# A nanobody against bacterial 5-formyltetrahydrofolate cyclo-ligase

An exposed helical isoleucine sits at the centre of this site on bacterial 5-formyltetrahydrofolate cyclo-ligase, with a tyrosine beside it and arginines scattered around the rim. The structures and outcomes here all come from computational prediction, so real binding may differ.

Target: MSPSFKDNLTQNLPASEWSGRHTAKDALRTQVWATLKAQKAVRRDPFGHIPDFLGADLAAQRLAALPAWQQAQVIKCNPDSPQKPVRLQALQDGKTLYMAVPRLTRQQCFVELKAAALAAQGISLETAATLRNALIYGRPISFDEMEPINLVVVGCVAVNPDGGRTGKGAGFADLELGMMAQFGLVKPQTPIVTTVHSLQVIASDPLPMQPHDWPLDWIATPDAVIATQTRYARPQGLDWHSIQPEQYQKIPILRSLRPASDSAES

Starting nanobody: QVQLVESGGGLVQAGGSLRLSCAASGSISSSYIFGWYRQAPGKQRDFLAVISSLGFTDYADSVKGRFTISRDNAKNTAYLQMNSLKVEDTAVYYCAARNYYNPNIIYWGQGTQVTVSS

Predicted structure:
């Protein structure tokens, strides 16, 4: 392993890779990305991304067969490419869909999508499920306007059958979930799920999990669905003490939500 | 009720630039999506560009790299910066606005003429 892990990440990942990093998680992500590439299980180079894995549509179909999905009226789903089929399925099923603005770069950091509103705009659901068109035609929405979320879909690089997970290293999913829990939009019983390729499921070792990391309840692959029955603790909200100065600089909503300094710092 | 007024059209030589404005008034809020369209004589109204209230944009292939849509939410105004104009860009240019909550209603401006001379 010649270059430093940080130097390699900078060359192969978005320039905003920062805070929330964990050396063991970085090593695991690199291994999973390398395996997916070597096995030709992805449509494009997965390094630095939530992998755009082959069979993402089949994984979405398996997710949609879950009772928790069928009962859910309000879904939150990540903006990454492999979850496009999940976003499409939510719209086809007539659900209210919330999607984050990538990297939370706006003060209003979510959009709302509804099939009836998209049809009235003349936008097909297939088109609206893409990142670009979801951001254009989705309604910008703030936390105080959002309905309680019945099921959350997150993007993952690596997962284990016990519900451990990592994203692509910037911690956006865990920040989003922490904020939503703080607003009462995500409750202790709200299912947290993902779709991944089978090669992203790590069977042999515990996946490193920190107190602010949100575990999975269900994992759907093209071939199977896993009920994790997770014993990992679910965070109750944002861990404000673990939020790094760089995150405040790059994520506008965090600056607006930051607790009063006198009580939080003493 | 929403009213849209386009301005900034006129005569320009090929290779030149124009900036169109679309001022929205009435019962309007920052929750509107804006679009620009054009219609040459005898042709259908063509999509050019769209901008969301958060500033995300898309363009027709025919104008990518030459046209830029923007907006000022405080003024309820959308803009179309048109560079490297061609004779083929000669048309009446229309602004459109659509509310996210009632998107089957499209408000149109009266249009502004753009004529590109060789």
């Amino acid at each position: 392993m010649s270059p430093s892990f940080k130097d390699n990440l900078t060359q192969n990942l978005p320039a905003s890779e920062w805070s929330g990093r964990h050396t063991a998680k970085d090593a695991l992500r690199t291994q999973v990305w390398a395996t997916l590439k070597a096995q030709k299980a992805v449509r494009r180079d997965p390094f630095g991304h939530i992998p755009d894995f082959l069979g993402a549509d089949l994984a979405a179909q398996r997710l949609a067969a879950l009772p928790a999905w069928q009962q859910a009226q309000v879904i939150k789903c990540n903006p990454d490419s492999p979850q496009k089929p999940v976003r499409l399925q939510a719209l086809q099923d007539g659900k209210t869909l919330y999607m984050a603005v990538p990297r939370l770069t706006r003060q209003q950091c979510f959009v709302e999508l509804k099939a009836a509103a998209l049809a009235a705009q003349g936008i097909s659901l297939e088109t609206a499920a893409t990142l670009r068109n979801a951001l254009i035609y989705g309604r910008p929405i703030s936390f105080d306007e959002m309905e309680p979320i019945n099921l959350v879909v997150v993007g993952c690089v690596a997962v284990n059958p016990d519900g451990g997970r990592t994203g692509k290293g910037a911690g956006f999913a865990d920040l989003e979930l922490g904020m939503m829990a703080q607003f009462g939009l995500v409750k202790p019983q709200t299912p947290i799920v993902t779709t991944v390729h089978s090669l992203q499921v790590i069977a042999s070792d515990p996946l490193p999990m920190q107190p602010h990391d949100w575990p999975l309840d269900w994992i759907a692959t093209p071939d199977a669905v896993i009920a994790t029955q997770t014993r990992y603790a679910r965070p109750q909200g944002l861990d404000w003490h673990s939020i790094q100065p760089e995150q405040y600089q790059k994520i506008p909503i965090l600056r607006s939500l930051r607790p009063a300094s006198d009580s939080a710092e003493s | 009720q929403v009213q849209l007024v386009e301005s900034g059209g006129g005569l320009v030589q090929a290779g030149g630039s124009l900036r169109l404005s679309c001022a929205a008034s009435g019962s309007i809020s920052s929750s509107y999506i804006f679009g620009w369209y054009r219609q040459a004589p005898g042709k259908q109204r063509d999509f050019l560009a769209v901008i969301s209230s958060l500033g995300f944009t898309d363009y027709a292939d025919s104008v990518k790299g030459r046209f830029t849509i923007s907006r000022d939410n405080a003024k309820n105004t959308a803009y179309l910066q048109m560079n490297s104009l061609k004779v083929e860009d000669t048309a009446v240019y229309y602004c459109a606005a659509r509310n996210y909550y009632n998107p089957n209603i499209i408000y149109w401006g009266q249009g502004t003429q753009v004529t590109v001379s060789s």

Numbering is sequential along each chain, not by an antibody scheme. The isoleucine is target I136, initially surrounded by binder I33, V50, S52 and D58. CDR2 also reaches target V101, R106 and L135, while CDR3 covers the G138–P140 loop and the helix carrying A117, A120 and Q121. Each round mutates the working design, the best so far, and is compared with it.

## Round 1: N99→D/Y101→R

In CDR3, N99 has no steady target contact, while Y101 lies against target R139 and hydrogen-bonds to it. The mutant is predicted to bind more tightly and becomes the working design.

R101 forms a salt bridge with target E145, despite the like charge of R139 nearby, and binder R98 gains a hydrogen bond to the target's A120 backbone. D99 stays out of contact. The new polar interactions may help, but neither mutation is tested alone.

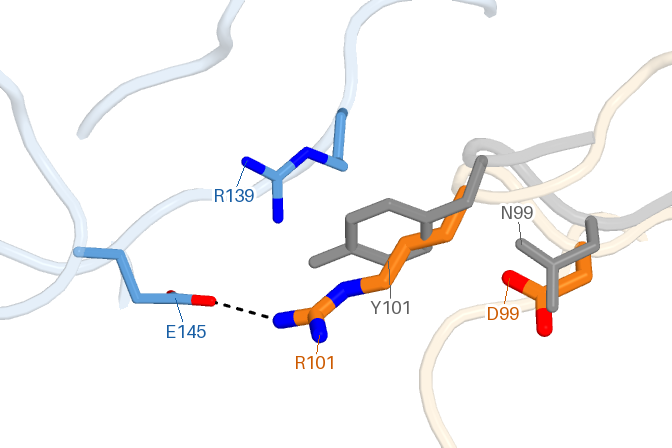
Y101→R and N99→D near target R139 and E145, with old side chains gray, new ones orange and target residues blue. In every panel, a dashed line is a polar contact in that particular model; the description keeps to bonds found in a majority of the models.

## Round 2: I33→L/F34→M/R98→T

In CDR1, I33 touches target I136 and Y137, and F34 makes no lasting contact. R98 bonds to the target's A120 backbone and rests on Q121. This combination is predicted to bind worse.

L33 keeps only Y137, neither M34 nor T98 engages the target, and the R101 salt bridge disappears. Threonine is probably too short to stand in for arginine, and losing I136 may add to the cost.

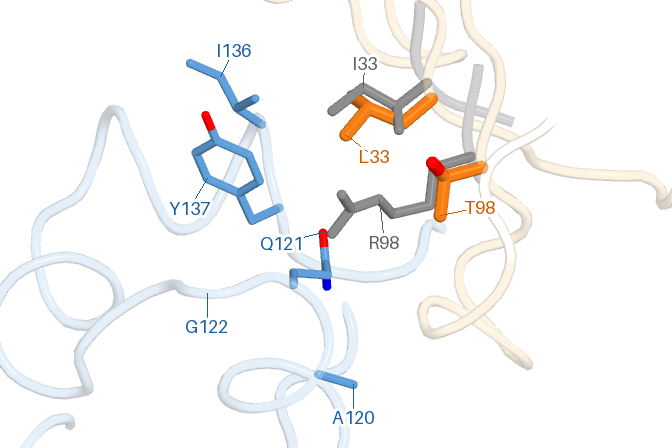
I33→L and R98→T beside target A120, Q121, I136 and Y137.

## Round 3: S31→L/S52→R

S31 in CDR1 grazes target R139 and P140, and S52 in CDR2 sits against target I136. Predicted binding is far weaker.

The complex cannot be modelled reliably, so there are no new contacts to read. A long, charged arginine plausibly has no room against I136, though L31 may share the blame.

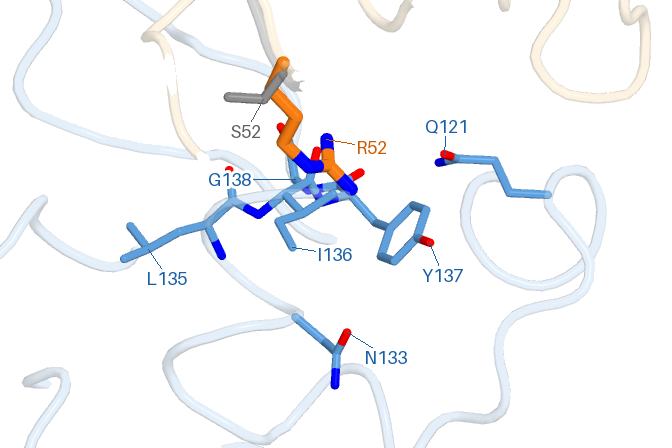
S52→R overlaid on the earlier design's pose, near target L135, I136 and Y137.

## Round 4: V50→S/S52→Y/Y100→T

V50 and S52 both meet target I136. Y100, in CDR3, hydrogen-bonds to that residue's backbone and lies along Y137, G138, R139 and P140. Together the mutations are predicted to diminish binding sharply.

Again no dependable binding arrangement emerges. Stripping hydrophobic surface from 50, crowding 52 and removing the ring at 100 could each be responsible.

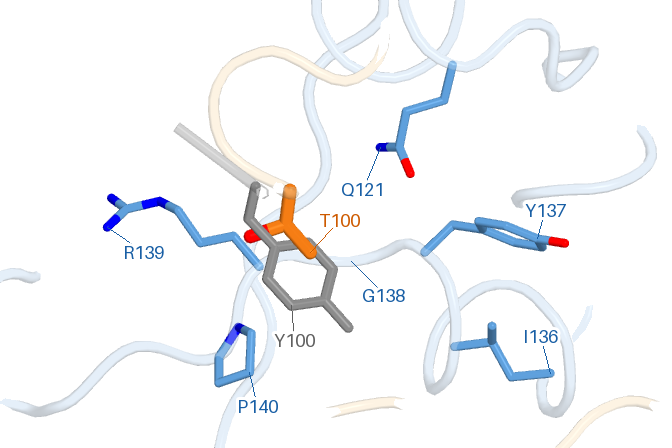
Y100→T superimposed on the earlier design's pose, alongside target I136 through P140.

## Round 5: R101→H/N104→V

Binder R101 pairs with target E145 close to R139, and N104 only brushes target A120. The mutant is predicted to bind about as well, and the working design stays as it is.

H101 rests on R139 and hydrogen-bonds to it, as the original tyrosine did, while V104 remains peripheral. The salt bridge therefore seems replaceable.

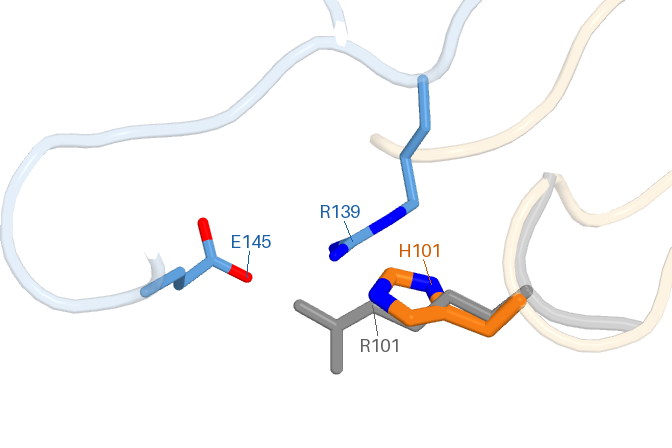
R101→H with target R139 and E145.

## Round 6: F56→Q/T57→V

In CDR2, F56 nestles against target V101, R106 and L135, while T57 skims I136. The pair is predicted to bind much more weakly.

Q56 touches L135 and I136 but leaves V101 and R106. V57 makes a backbone hydrogen bond to target R132, and R98 loses its bond to A120. A polar amide is probably a poor substitute for a ring among nonpolar side chains and an arginine's aliphatic stem.

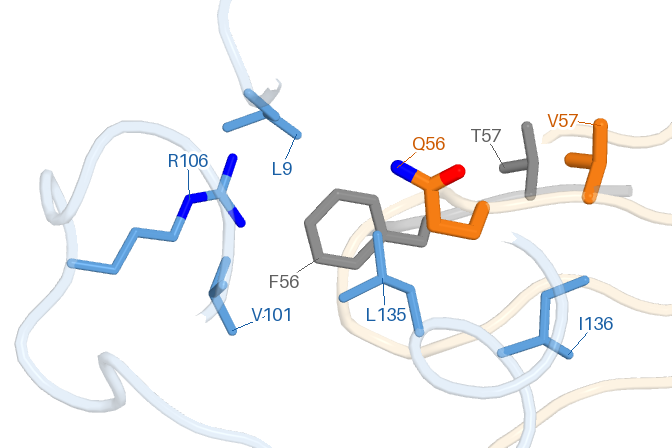
F56→Q and T57→V near target V101, R106, L135 and I136.

## Round 7: Y100→I

Binder Y100 spans target Y137 to P140 and bonds to the I136 backbone. With isoleucine there, the nanobody is predicted to bind far worse.

I100 retains Y137 and R139 but loses G138, P140 and the hydrogen bond, and binder I33 comes off I136. Hydrophobicity alone is evidently insufficient: this loop seems to suit a flat ring with a polar tip.

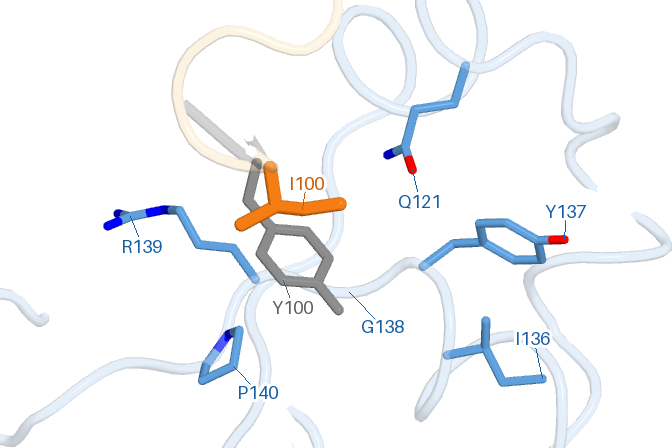
Y100→I against target I136 through P140.

## Round 8: R98→N/R101→E

R98 engages target A120 and Q121, and R101 bridges to target E145. Replacing both is predicted to diminish binding.

N98 hydrogen-bonds to Q121, but E101 hardly reaches R139, so opposite charges yield no salt bridge. Binder Y100 gains target A117 while losing its I136 bond, I33 leaves I136, and F56 leaves R106. These scattered losses suggest that the whole nanobody seats differently.

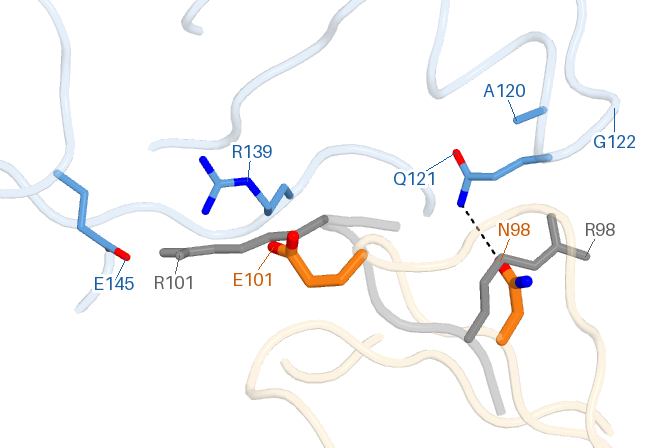
R98→N and R101→E near target A120, Q121, R139 and E145.

## Round 9: F56→A/T57→D/P103→I

F56 covers target V101, R106 and L135, T57 lightly touches I136, and P103 in CDR3 rests on target A117 and A120. The result is predicted to bind far more weakly.

A56 reaches only L135 and I136, D57 makes a backbone bond to R132, and I103 meets A117 and Q121. Binder R101 loses E145. The echo of round 6 points to the missing phenyl ring, although neither round isolates it.

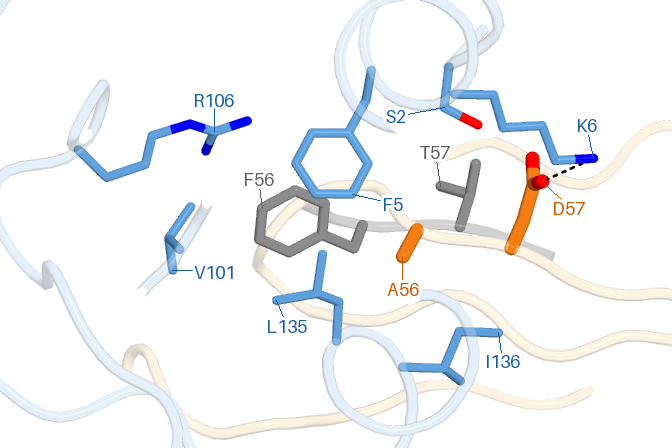
F56→A and T57→D beside target V101, R106, L135 and I136.

## Round 10: F56→W/R98→E/Y100→E

F56 lies by target L135, R98 by Q121, and Y100 along the G138–P140 loop. A large drop in binding is predicted.

The model cannot place this nanobody with confidence. Glutamate lacks both tyrosine's ring and arginine's ability to donate a side-chain hydrogen bond to a backbone carbonyl, and tryptophan may be too large, but the effects cannot be separated.

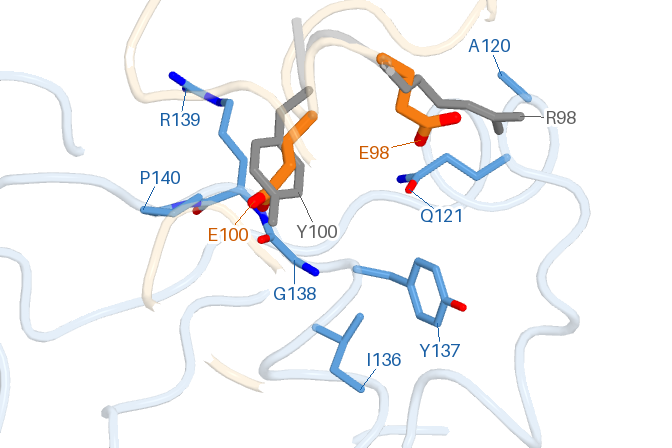
Y100→E and R98→E laid over the earlier design's pose, near target A120, Q121 and I136 through P140.

## Round 11: L54→W/F56→Y

L54 in CDR2 touches target P140 and makes a backbone hydrogen bond to R106, which F56 contacts along with V101 and L135. The mutant is predicted to bind much worse.

W54 keeps the leucine's contacts and spreads over target V101, R106, Q108 and V111. Y56 retains L135 but trades V101 and R106 for target F5. Tryptophan may be displacing its neighbour, or the added hydroxyl may fit badly; either way, broader contact at 54 does not compensate.

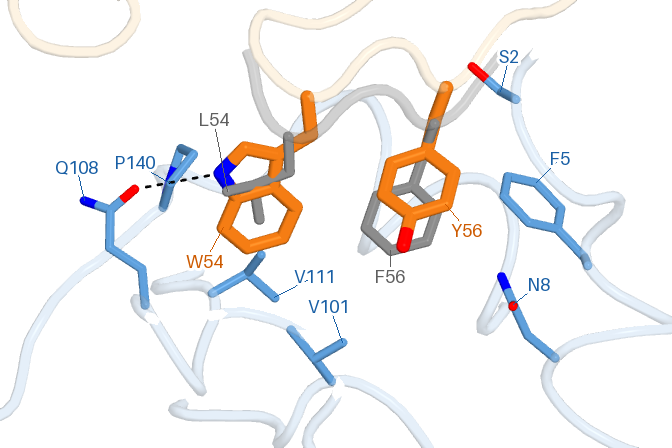
L54→W and F56→Y among target F5, V101, Q108, V111 and P140.

## Round 12: S52→G

Binder S52 lies directly against target I136. Removing its side chain is predicted to boost binding, and the glycine is carried forward.

G52 itself scarcely touches I136, but binder V50 now also reaches target Y137. The extra room probably lets the surfaces settle closer, consistent with the poor predictions for variants carrying arginine or tyrosine here.

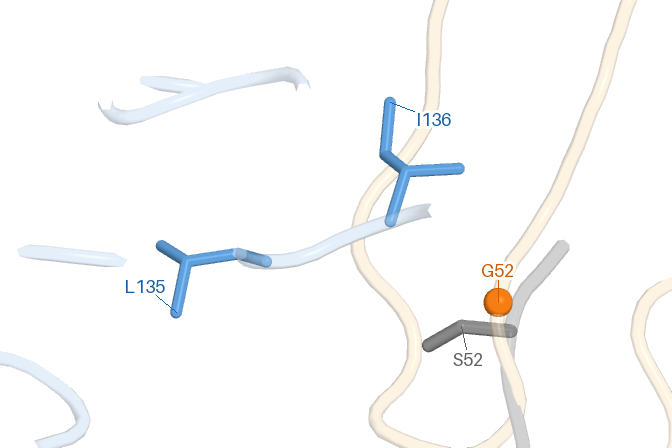
S52→G next to target L135 and I136.

## Round 13: S30→T/S53→G/T57→S

S30 in CDR1 has no stable contact. In CDR2, S53 grazes target P140, and T57 brushes target F5, R132 and I136. This set is predicted to bind better, and all three mutations join the working design.

T30 hydrogen-bonds to target Q108 and leans on P140, while G53 remains marginal. S57 makes a backbone bond to R132, and framework K64 no longer sits near that like charge. The R132 bond also appeared in rounds 6 and 9, so it is no guarantee. T30 plausibly contributes, but is not tested alone.

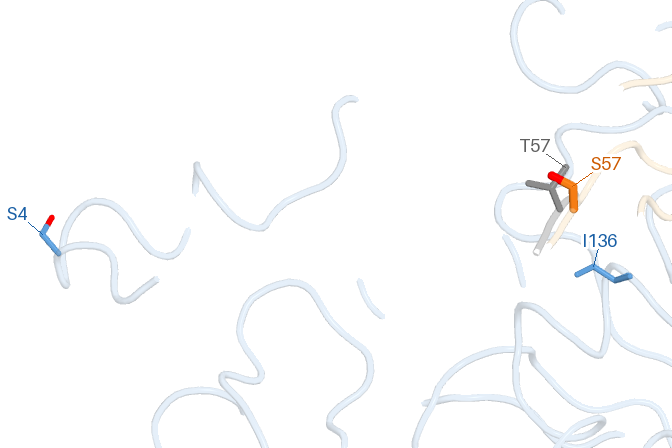
T57→S with target S4 and I136.

## Round 14: Y100→W

Binder Y100 still bonds to the target's I136 backbone and covers Y137 through P140. Tryptophan is predicted to diminish binding greatly.

W100 keeps R139 but turns toward target A117 and Q121, giving up the hydrogen bond and the rest of the loop. Binder I33 loses I136, and R101 loses R139. Taken with round 7, this suggests that tyrosine's particular shape and hydroxyl matter more than bulk or aromaticity.

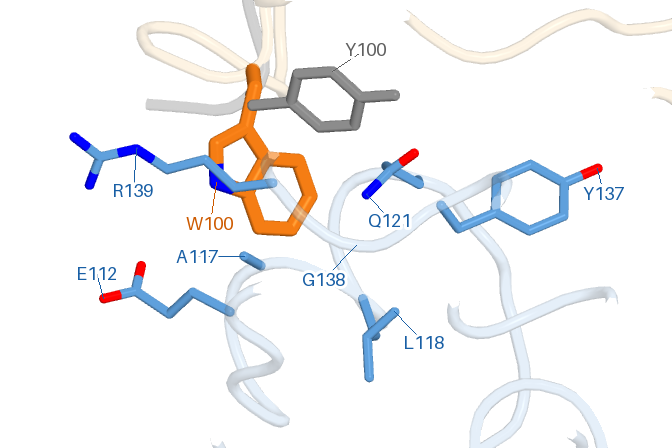
Y100→W between target A117, Q121, Y137 and R139.

## Round 15: L54→D/F56→W

L54 rests on target R106 and P140, with its backbone bond to R106, and F56 meets V101, R106 and L135. The pair is predicted to bind far more weakly.

No trustworthy model of the complex results. Aspartate might seem a natural partner for R106, but it removes nonpolar surface, and tryptophan may overfill the neighbouring space.

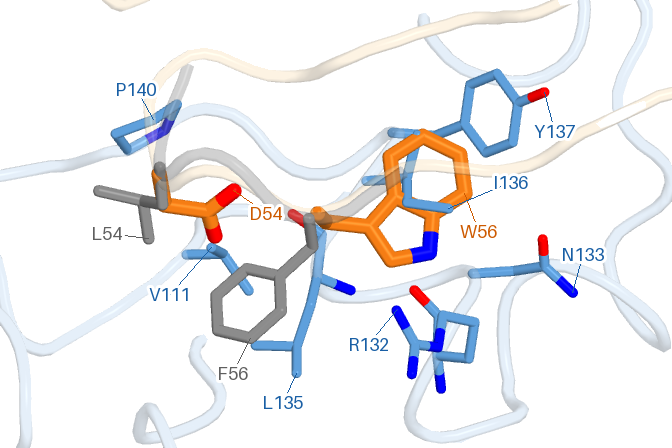
F56→W and L54→D placed on the earlier design's pose, near target V111, L135, I136 and P140.

## What this target wants

The best design overall comes from round 13 and carries S30→T/S52→G/S53→G/T57→S/N99→D/Y101→R. It is predicted to bind far more tightly than the start, with a confidently modelled interface.

Final nanobody: QVQLVESGGGLVQAGGSLRLSCAASGSISTSYIFGWYRQAPGKQRDFLAVIGGLGFSDYADSVKGRFTISRDNAKNTAYLQMNSLKVEDTAVYYCAARDYRNPNIIYWGQGTQVTVSS

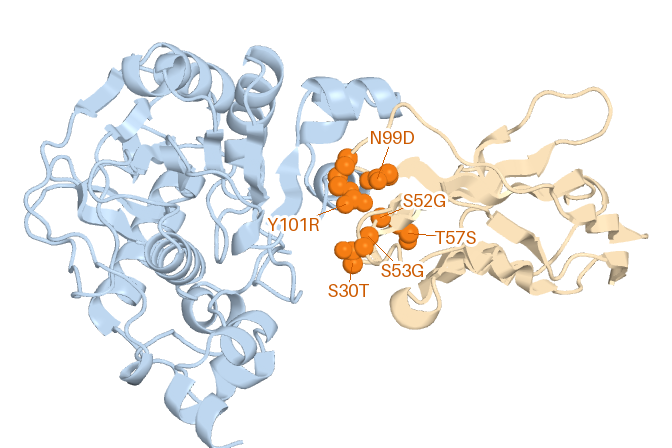
The final complex, with the target pale blue, the binder pale orange and side chains that differ from the start as orange spheres.

The predictions favor a close, largely nonpolar fit around target I136 and Y137, supplied by binder I33 and V50, with glycine leaving room at 52. The clearest side-chain requirement is tyrosine at 100, covering the G138–P140 loop and bonding to the I136 backbone. L54 and F56 appear well matched to the patch formed by target V101, R106, L135 and P140, although that evidence comes from combined mutations.

Around the rim, the predictions favor a long hydrogen-bond donor at 98 for the target's A120 backbone, with P103 against the same helix, and small polar residues at 30 and 57 near target Q108 and R132. Position 101 appears to accept arginine or histidine; in the final model R101 simply rests on R139, without the E145 salt bridge.

They argue against bulk at 52, enlarging the 54/56 pair, and giving up F56 or Y100. Nor do they support adding acids at 54, 100 or 101 merely because target arginines lie nearby.